Designing a minibinder against CheD from Rheinheimera

Our target was CheD from Rheinheimera, a probable chemoreceptor glutamine deamidase. The site spread across several of its strands and the neighboring loops and helices, mixing hydrophobic side chains with charged and polar ones.

The target sequence: MVRPVAPPHVIDMFLQPGEWLIADRDCRIRTLLGSCVSFTCWHAAARIGGMTHFLLPAASAAATELAPGRYADSGLSAMLSDLEKLGLKKNQLQVKIFGGACMFSGKIAQTRQIGQQNIAAARQLIVHHGLNCVAEHVGGFHHRNLIFEVWSGQVWLKQVKND

The starting binder, 83 residues long: NEEDEEEAEEIKAAALRLLEALSNFAEALPKGEYEGVDEYDFDNEYSRAIDRRFEDVRDAVEEFAEKLEEYGLEVPEYFLEQF

The predicted pose of the binder on its target:
Amino acid sequence: MVRPVAPPHVIDMFLQPGEWLIADRDCRIRTLLGSCVSFTCWHAAARIGGMTHFLLPAASAAATELAPGRYADSGLSAMLSDLEKLGLKKNQLQVKIFGGACMFSGKIAQTRQIGQQNIAAARQLIVHHGLNCVAEHVGGFHHRNLIFEVWSGQVWLKQVKND
Amino acid sequence: NEEDEEEAEEIKAAALRLLEALSNFAEALPKGEYEGVDEYDFDNEYSRAIDRRFEDVRDAVEEFAEKLEEYGLEVPEYFLEQF
């Protein structure tokens, strides 16, 4: 299959921690992931996509209500709800997950697991929502730069080493 | 006493370095739409600047956390969640 051609005027978006975005085929979304995890969702026929950037698996109900995009379940649910409003159903999406690195060493042992907890939460949510997860790039010890091309559905990444 | 003052100064210095690293990182990140680059080699000035500032924050967080632990103080979990 021939990959869709980039639009003549690309709209570049940066996705901050705790945000989610819905974007069309004119857009390219960049983010930076340490222990955080992103879902990418792509509807091939519409060339519309969504992207999350969540920090933690879950939190109290009060914290979740204040900032739903910071948490795995609420952030994913918000993005899926926005796609549904456009007529794009969950079973039509190609889903990928990225991130979940272990960013710290030494005596900060309790924080080494945040990335793995986020990965586990993402995998559980994929099963829960019946999502078609077609790729993962998760874990390790270095942060990731990501670019999501909404016109093609491709995700480009570099996991940056700090040696 | 002088040991308590030295401890406070070391913690303060680490905190100030962390605040500076956070400020530099926040200034480097665009919000929403921005003027990007078409090359995906990730070895361009924009990507390198962001990567370096992210690493500076990580290093400053580790230094601050180690100082707090050295002096028997609790490390707030939210510092570690920002990555």
């Amino acid at each position: 299959m021939v990959r869709p051609v980039a639009p003549p005027h690309v709209i570049d978006m940066f996705l901050q921690p705790g945000e989610w975005l819905i974007a069309d085929r004119d857009c390219r979304i960049r983010t930076l992931l340490g222990s955080c995890v992103s879902f990418t969702c792509w509807h091939a026929a519409a060339r519309i996509g969504g992207m999350t950037h969540f920090l933690l698996p879950a939190a109290s109900a009060a914290a979740t209500e204040l900032a739903p995009g910071r948490y795995a379940d609420s952030g994913l649910s918000a993005m899926l709800s926005d796609l549904e409003k456009l007529g794009l159903k969950k079973n039509q999406l190609q889903v990928k997950i990225f991130g979940g690195a272990c960013m710290f060493s030494g005596k900060i042992a309790q924080t080494r697991q945040i990335g793995q907890q986020n990965i586990a939460a993402a995998r559980q949510l994929i099963v829960h929502h019946g999502l078609n997860c077609v790729a993962e790039h998760v874990g390790g010890f270095h942060h990731r730069n990501l670019i999501f091309e909404v016109w093609s559905g491709q995700v480009w990444l570099k996991q940056v080493k700090n040696d | 006493n002088e040991e308590d003052e030295e401890e406070a100064e070391e913690i303060k210095a680490a905190a100030l370095r962390l605040l500076e690293a956070l400020s530099n990182f926040a200034e480097a990140l665009p919000k929403g739409e921005y003027e990007g680059v078409d090359e995906y080699d990730f070895d361009n000035e924009y990507s390198r600047a962001i990567d370096r500032r992210f690493e500076d924050v990580r290093d400053a967080v580790e230094e601050f956390a180690e100082k707090l632990e050295e002096y028997g103080l609790e490390v707030p979990e939210y510092f570690l969640e920002q990555f």

None of these binders was made or tested, so every structure and outcome here was computed rather than measured.

At the start, a short binder strand and its flanking loop paired with the target's backbone at Asp12 and Phe14. The binder's Tyr40 and Phe42 lay against the target's Ile147 and Trp156. Its second helix ran past the target's His143, Phe104 and Ile108, and its third reached the target's Leu56. Each variant was built on the best design so far, the incumbent, and judged against it.

The first variant, E62Q, was predicted to bind more tightly. In the binder's second helix, Glu62 had rested on the target's Phe104 and hydrogen-bonded to both the backbone and side chain of Ser105. Glutamine kept the Phe104 contact and the backbone bond, and settled against Ser105. Elsewhere, the binder's Glu81 gained a salt bridge to the target's Arg112. A neutral amide may have been easier than a charge to tuck against this loop. The variant became the incumbent.

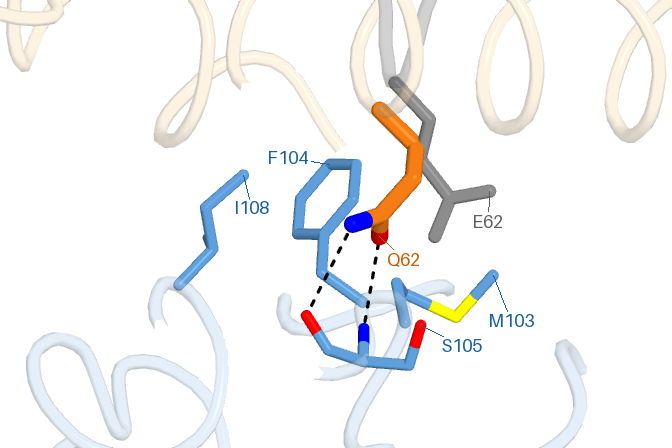
E62Q beside the target's Phe104 and Ser105, with the old side chain gray, the new one orange and target residues blue. Dashes in these pictures mark polar contacts in a single prediction; a bond that most other predictions lack is treated as absent in the text.

Next came D51N with E55D, both in the second helix, and the pair ranked lower. Asn51 preserved the hydrogen bonds to the target's His143 and Asn145, and Asp55 also bonded to His143, but neither lay snugly against that histidine as its predecessor had. The salt bridge to the target's Arg112 disappeared, as did backbone bonds from the binder's Phe83 to the target's Gly34 and Cys36. A looser fit around the histidine may have contributed, and both mutations were dropped.

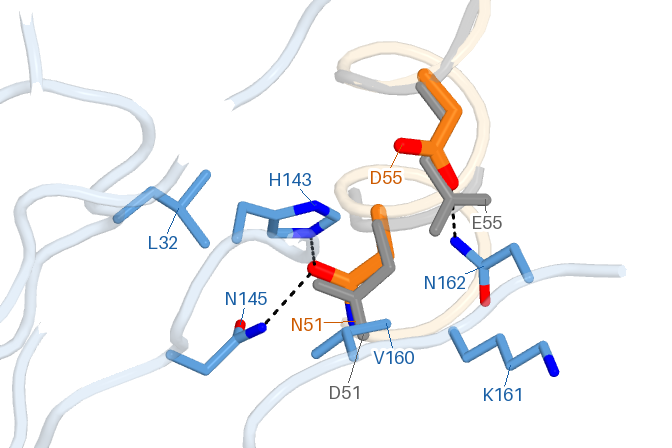
D51N and E55D near the target's His143, Asn145 and Val160.

Combining E69F in the second helix with E81W in the third left the ranking about the same. Phe69 leaned on the target's Lys107 and Ile108, which glutamate had only grazed. Trp81 lay against the target's Leu56, Arg112 and Ile114 but could form no salt bridge, and the binder's Phe83 left the target's Phe104. Gains and losses perhaps canceled. As with every tie, the incumbent stayed.

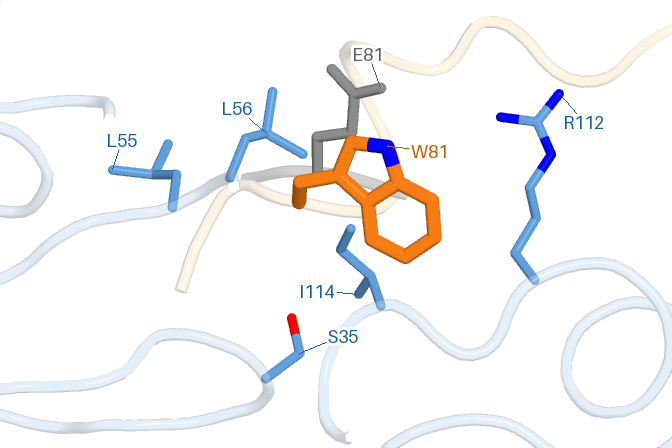
E81W among the target's Leu56, Arg112 and Ile114.

In the binder's strand, E33F made no appreciable difference to predicted binding. The ring kept glutamate's contact with the target's Ile11 and added Met13, while the salt bridge to the target's Arg112 was lost elsewhere. Extra hydrophobic contact brought no net benefit.

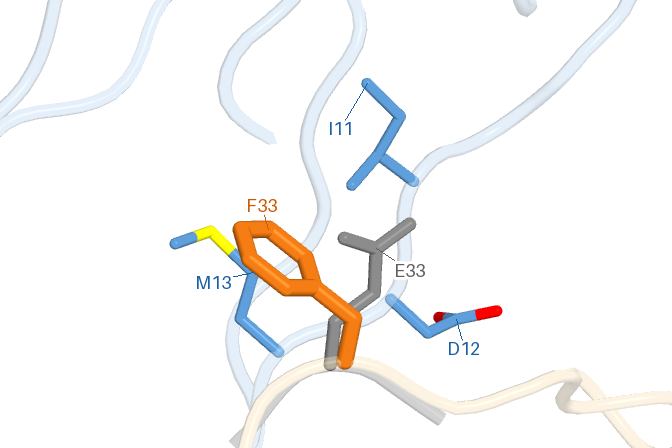
E33F alongside the target's Ile11, Asp12 and Met13.

The variant carrying Q62Y and E69V was strongly disfavored by the calculation. Gln62 had fitted against the target's Phe104 and Ser105, whereas Glu69 had been peripheral. The mutated binder could not be placed reliably, so there were no new contacts to interpret. A bulky tyrosine might have crowded the target's loop, though valine, a poor helix former, could also have mattered. Neither was kept.

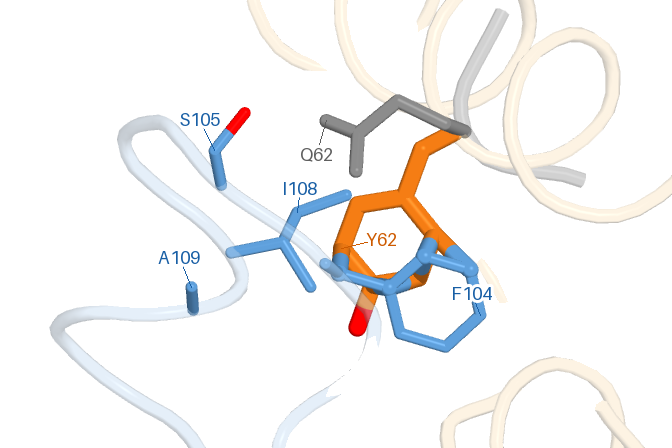
Q62Y with the target's Phe104, Ser105 and Ile108.

With E33V and D38E, the binder ranked level with the incumbent. Valine met the target's Ile11 just as glutamate had. In the binder's loop, the longer acid at position 38 still only brushed the target's Arg28, so its added reach produced no firm charge pair.

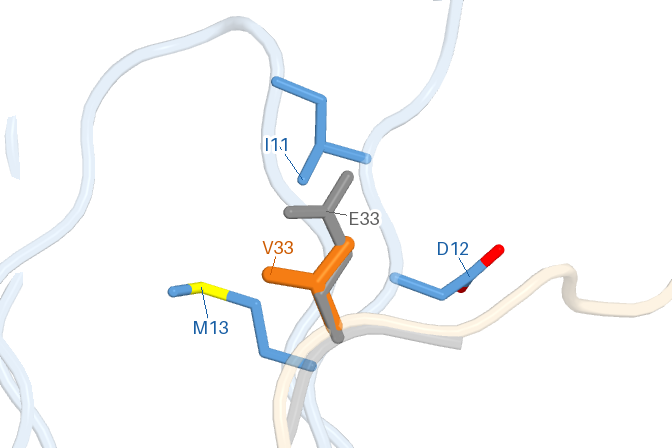
E33V next to the target's Ile11, Asp12 and Met13.

G36R together with D51N was expected neither to help nor to hurt. The binder's loop residue Gly36 had made a backbone hydrogen bond to the target's Asp12; arginine gave that up and brought a positive charge near the target's Arg28. Asn51 retained aspartate's contacts, while the salt bridge to the target's Arg112 vanished. These changes looked unfavorable and did not explain the tie.

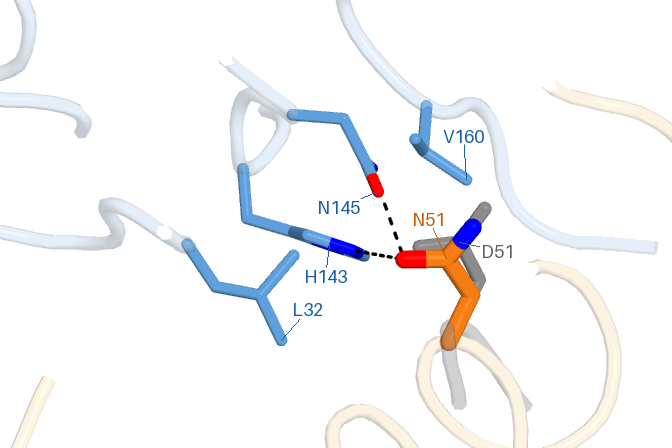
D51N facing the target's His143, Asn145 and Val160.

The calculation was indifferent to E39D paired with E66N. In the binder's loop, Asp39 turned a glancing contact with the target's Arg30 into a salt bridge, while Asn66 in the second helix lost a faint contact with the target's Ile108. Surface salt bridges often yield little because water competes for both charges, which may have applied here.

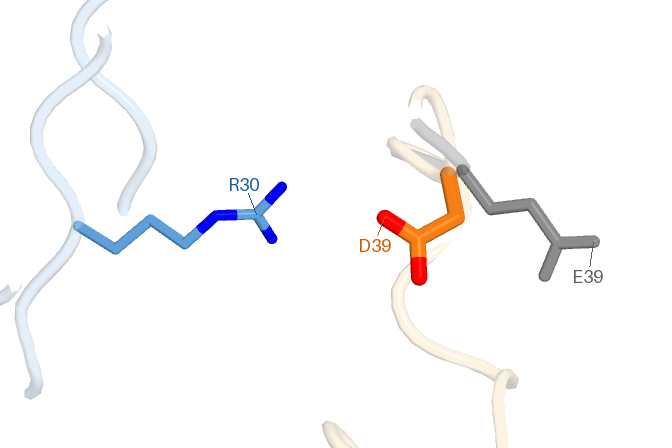
E39D and the target's Arg30.

On its own, D51N ranked about the same as the incumbent. The amide sat less closely on the target's His143 but kept the hydrogen bonds to His143 and Asn145 and the contact with Val160. The negative charge therefore seemed dispensable, which pointed to E55D, alone or in combination, as the cause of that earlier pair's decline.

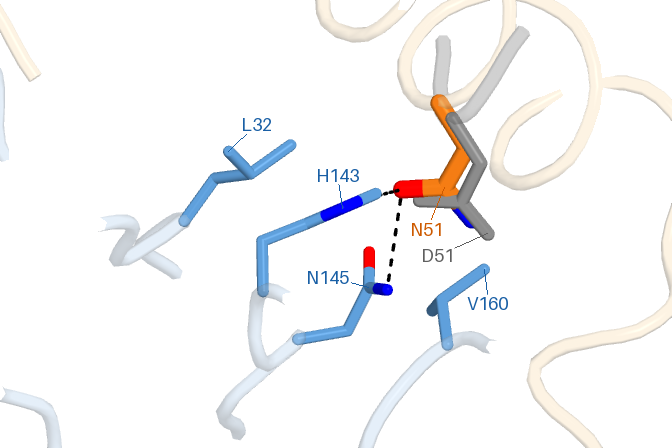
D51N with the target's Leu32, His143, Asn145 and Val160.

A variant with Y40S and E81D was predicted to bind more weakly. From the binder's loop, Tyr40 had covered the target's Arg28, Ile147, Glu149 and Trp156, hydrogen-bonding to the charged pair. Serine scarcely reached Arg28 and Ile147. Asp81 kept the salt bridge to the target's Arg112 but lost contact with Ile114. Removing the ring seemed the likelier cause, although neither mutation was tried alone, and both were discarded.

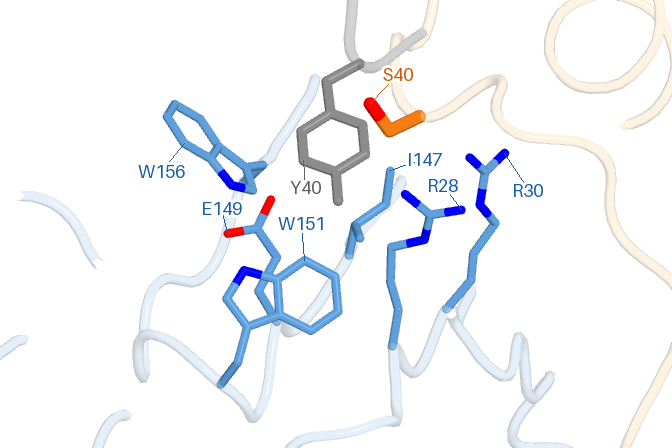
Y40S near the target's Arg28, Ile147, Glu149 and Trp156.

Then came F54Y with E81A, which the calculation favored. In the second helix, Phe54 had touched the target's Leu32, Gly34, Met103 and His143. Tyrosine stayed on His143 and hydrogen-bonded to the backbone of Gly34. Ala81 gave up the salt bridge to the target's Arg112 but added Leu55 to its contacts with Leu56 and Ile114.

Nearby, the binder's Glu77 traded its own salt bridge with Arg112 for contact with the target's Leu56 and Ile114, and the backbone of the binder's Val75 bonded to that arginine. A small, helix-friendly alanine may have let the third helix settle onto this hydrophobic patch, but the credit could not be divided. Both mutations entered the incumbent.

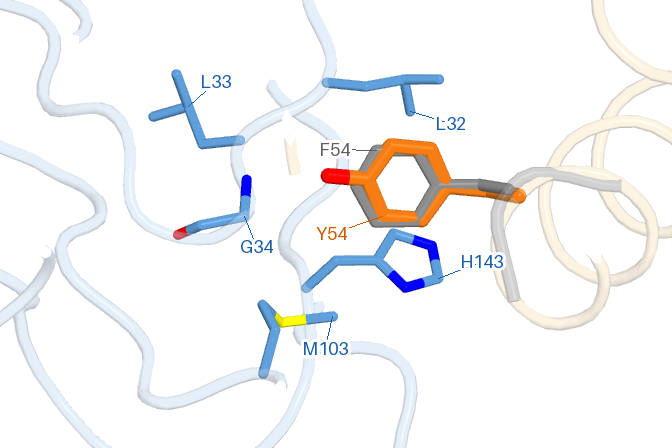
F54Y beside the target's Leu32, Gly34, Met103 and His143.

V61I and E69Q, in the second helix, left predicted binding essentially unchanged. Isoleucine rested on the target's Phe104 as valine had, and Gln69 only skimmed the target's Lys107 and Ile108. Neither conservative change found a substantial new partner.

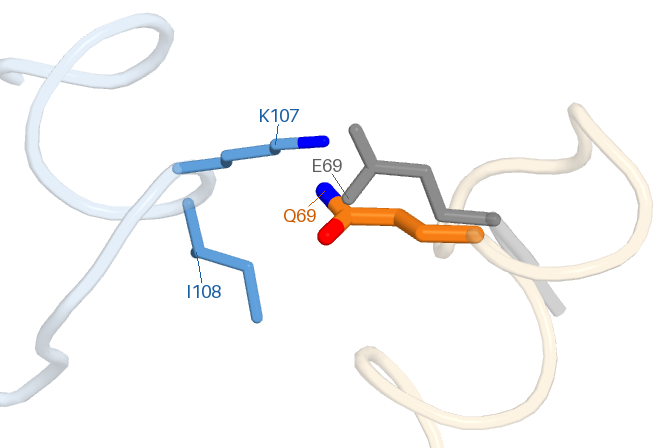
E69Q near the target's Lys107 and Ile108.

The pairing of E33A and Q82N also tied in rank. Alanine loosened the contact with the target's Ile11, while the binder's neighboring Tyr34 gained a backbone bond to the target's Asp12. In the third helix, Asn82 remained, like glutamine, at the fringe of the target's Pro17, Cys36 and Leu55.

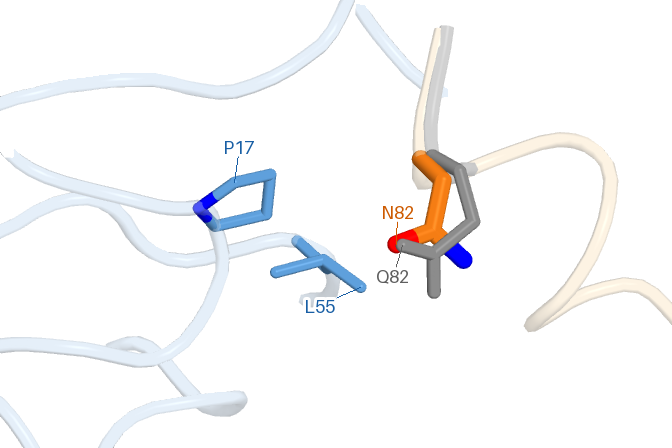
Q82N with the target's Pro17 and Leu55.

Mutating adjacent strand residues, E33T and Y34K, hardly moved the ranking. Glu33 had touched the target's Ile11 and Tyr34 its Asp12, and neither replacement held a lasting contact. Elsewhere, the binder's Asp43 gained a salt bridge to the target's Lys158. Either that compensated, or these strand side chains had contributed little.

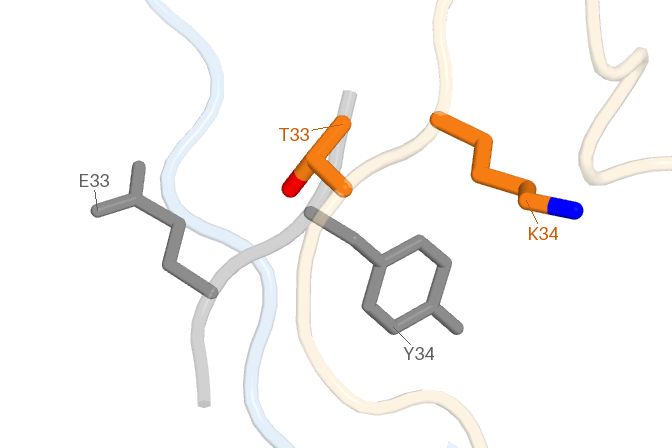
Y34K and E33T, with the old binder laid onto the new pose and no target residue near enough to draw.

E33F then returned on the newer incumbent, and again the calculation showed no preference. This time the ring met the target's Phe14 instead of Ile11, while the binder's Pro30 lost its own contact with Phe14. One contact seemed simply to replace another.

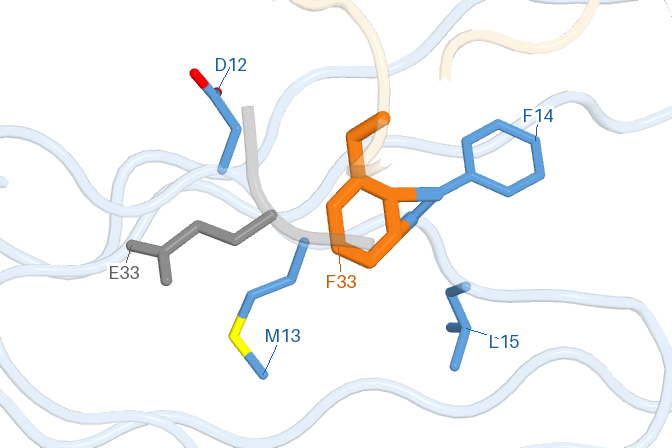
E33F near the target's Met13 and Phe14, with the old binder superimposed on the new pose.

Q62E combined with L80N was expected to hurt badly. Glu62 kept the hydrogen bond to the backbone of the target's Ser105 but no longer nestled against Phe104 and Ser105. In the third helix, Leu80 had lain against the target's Phe104 and Arg112; asparagine touched Phe104 and Ile114 and made a backbone bond to Ser35. Undoing the earlier gain at position 62 probably cost something, and a polar amide in hydrophobic surroundings may have cost more. The pair was rejected.

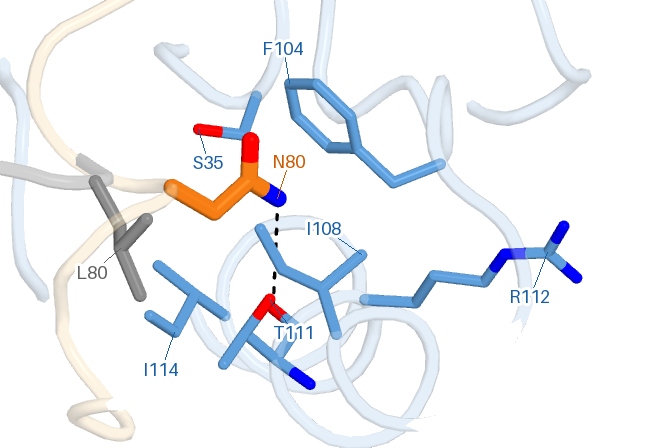
L80N among the target's Ser35, Phe104, Arg112 and Ile114.

The loop mutations L29Y and F42I together ranked higher. Tyr29 kept leucine's contact with the target's Phe14 and extended to Leu32. Ile42 lost a backbone bond to the target's Lys158 but held phenylalanine's packing partners, including Ile147 and Trp156, and added Leu146. Backbone pairing with the target's Asp12 and Phe14 returned, although the binder's Tyr54 lost its bond to the target's Gly34. A better fit across the target's strands was a plausible explanation, with neither mutation isolated. Both were carried forward.

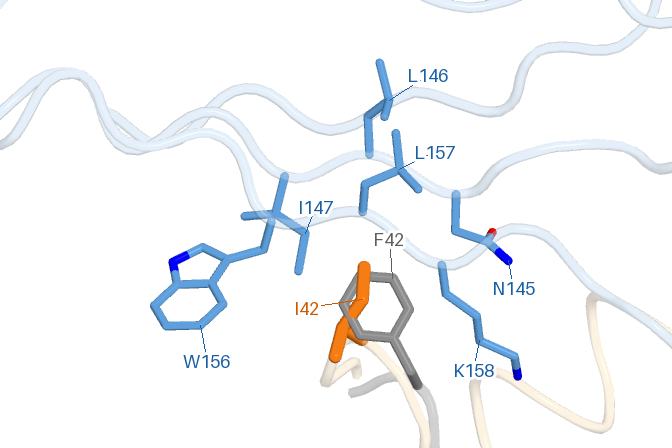
F42I against the target's Leu146, Ile147, Trp156 and Lys158.

That variant was the best overall. It carried L29Y, F42I, F54Y, E62Q and E81A, ranked far above the start, and had a confidently predicted interface.

Its sequence: NEEDEEEAEEIKAAALRLLEALSNFAEAYPKGEYEGVDEYDIDNEYSRAIDRRYEDVRDAVQEFAEKLEEYGLEVPEYFLAQF

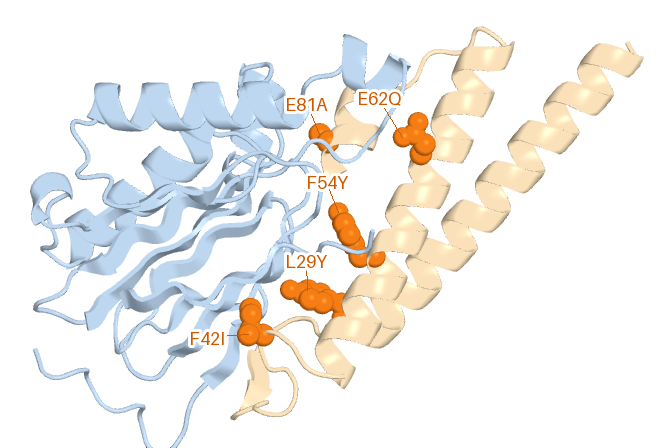
The whole final complex, with the target pale blue, the binder pale orange and side chains that differ from the start as orange spheres.

So what did this target want from a binder? The predictions favored hydrophobic side chains sized to their patches: tyrosine at binder position 29 across the target's Phe14 and Leu32, isoleucine at 42 by Ile147 and Trp156, tyrosine at 54 against His143, and alanine at 81 by Leu55, Leu56 and Ile114. Those arrived in pairs, and only neutral glutamine at 62, beside the target's Phe104 and Ser105, was favored on its own. The preferred design also retained an aromatic ring at 40, a hydrogen-bonding side chain at 51, glutamate at 55 and leucine at 80.

The predictions disfavored variants that shrank binder positions 40 or 55, put tyrosine at 62, or combined an acid there with a polar residue at 80, though each involved paired mutations. Position 33 tolerated every replacement tried, and added contacts or salt bridges around the rim brought no clear gain. Overall, the calculation appeared to reward close fit more than extra bulk or charge.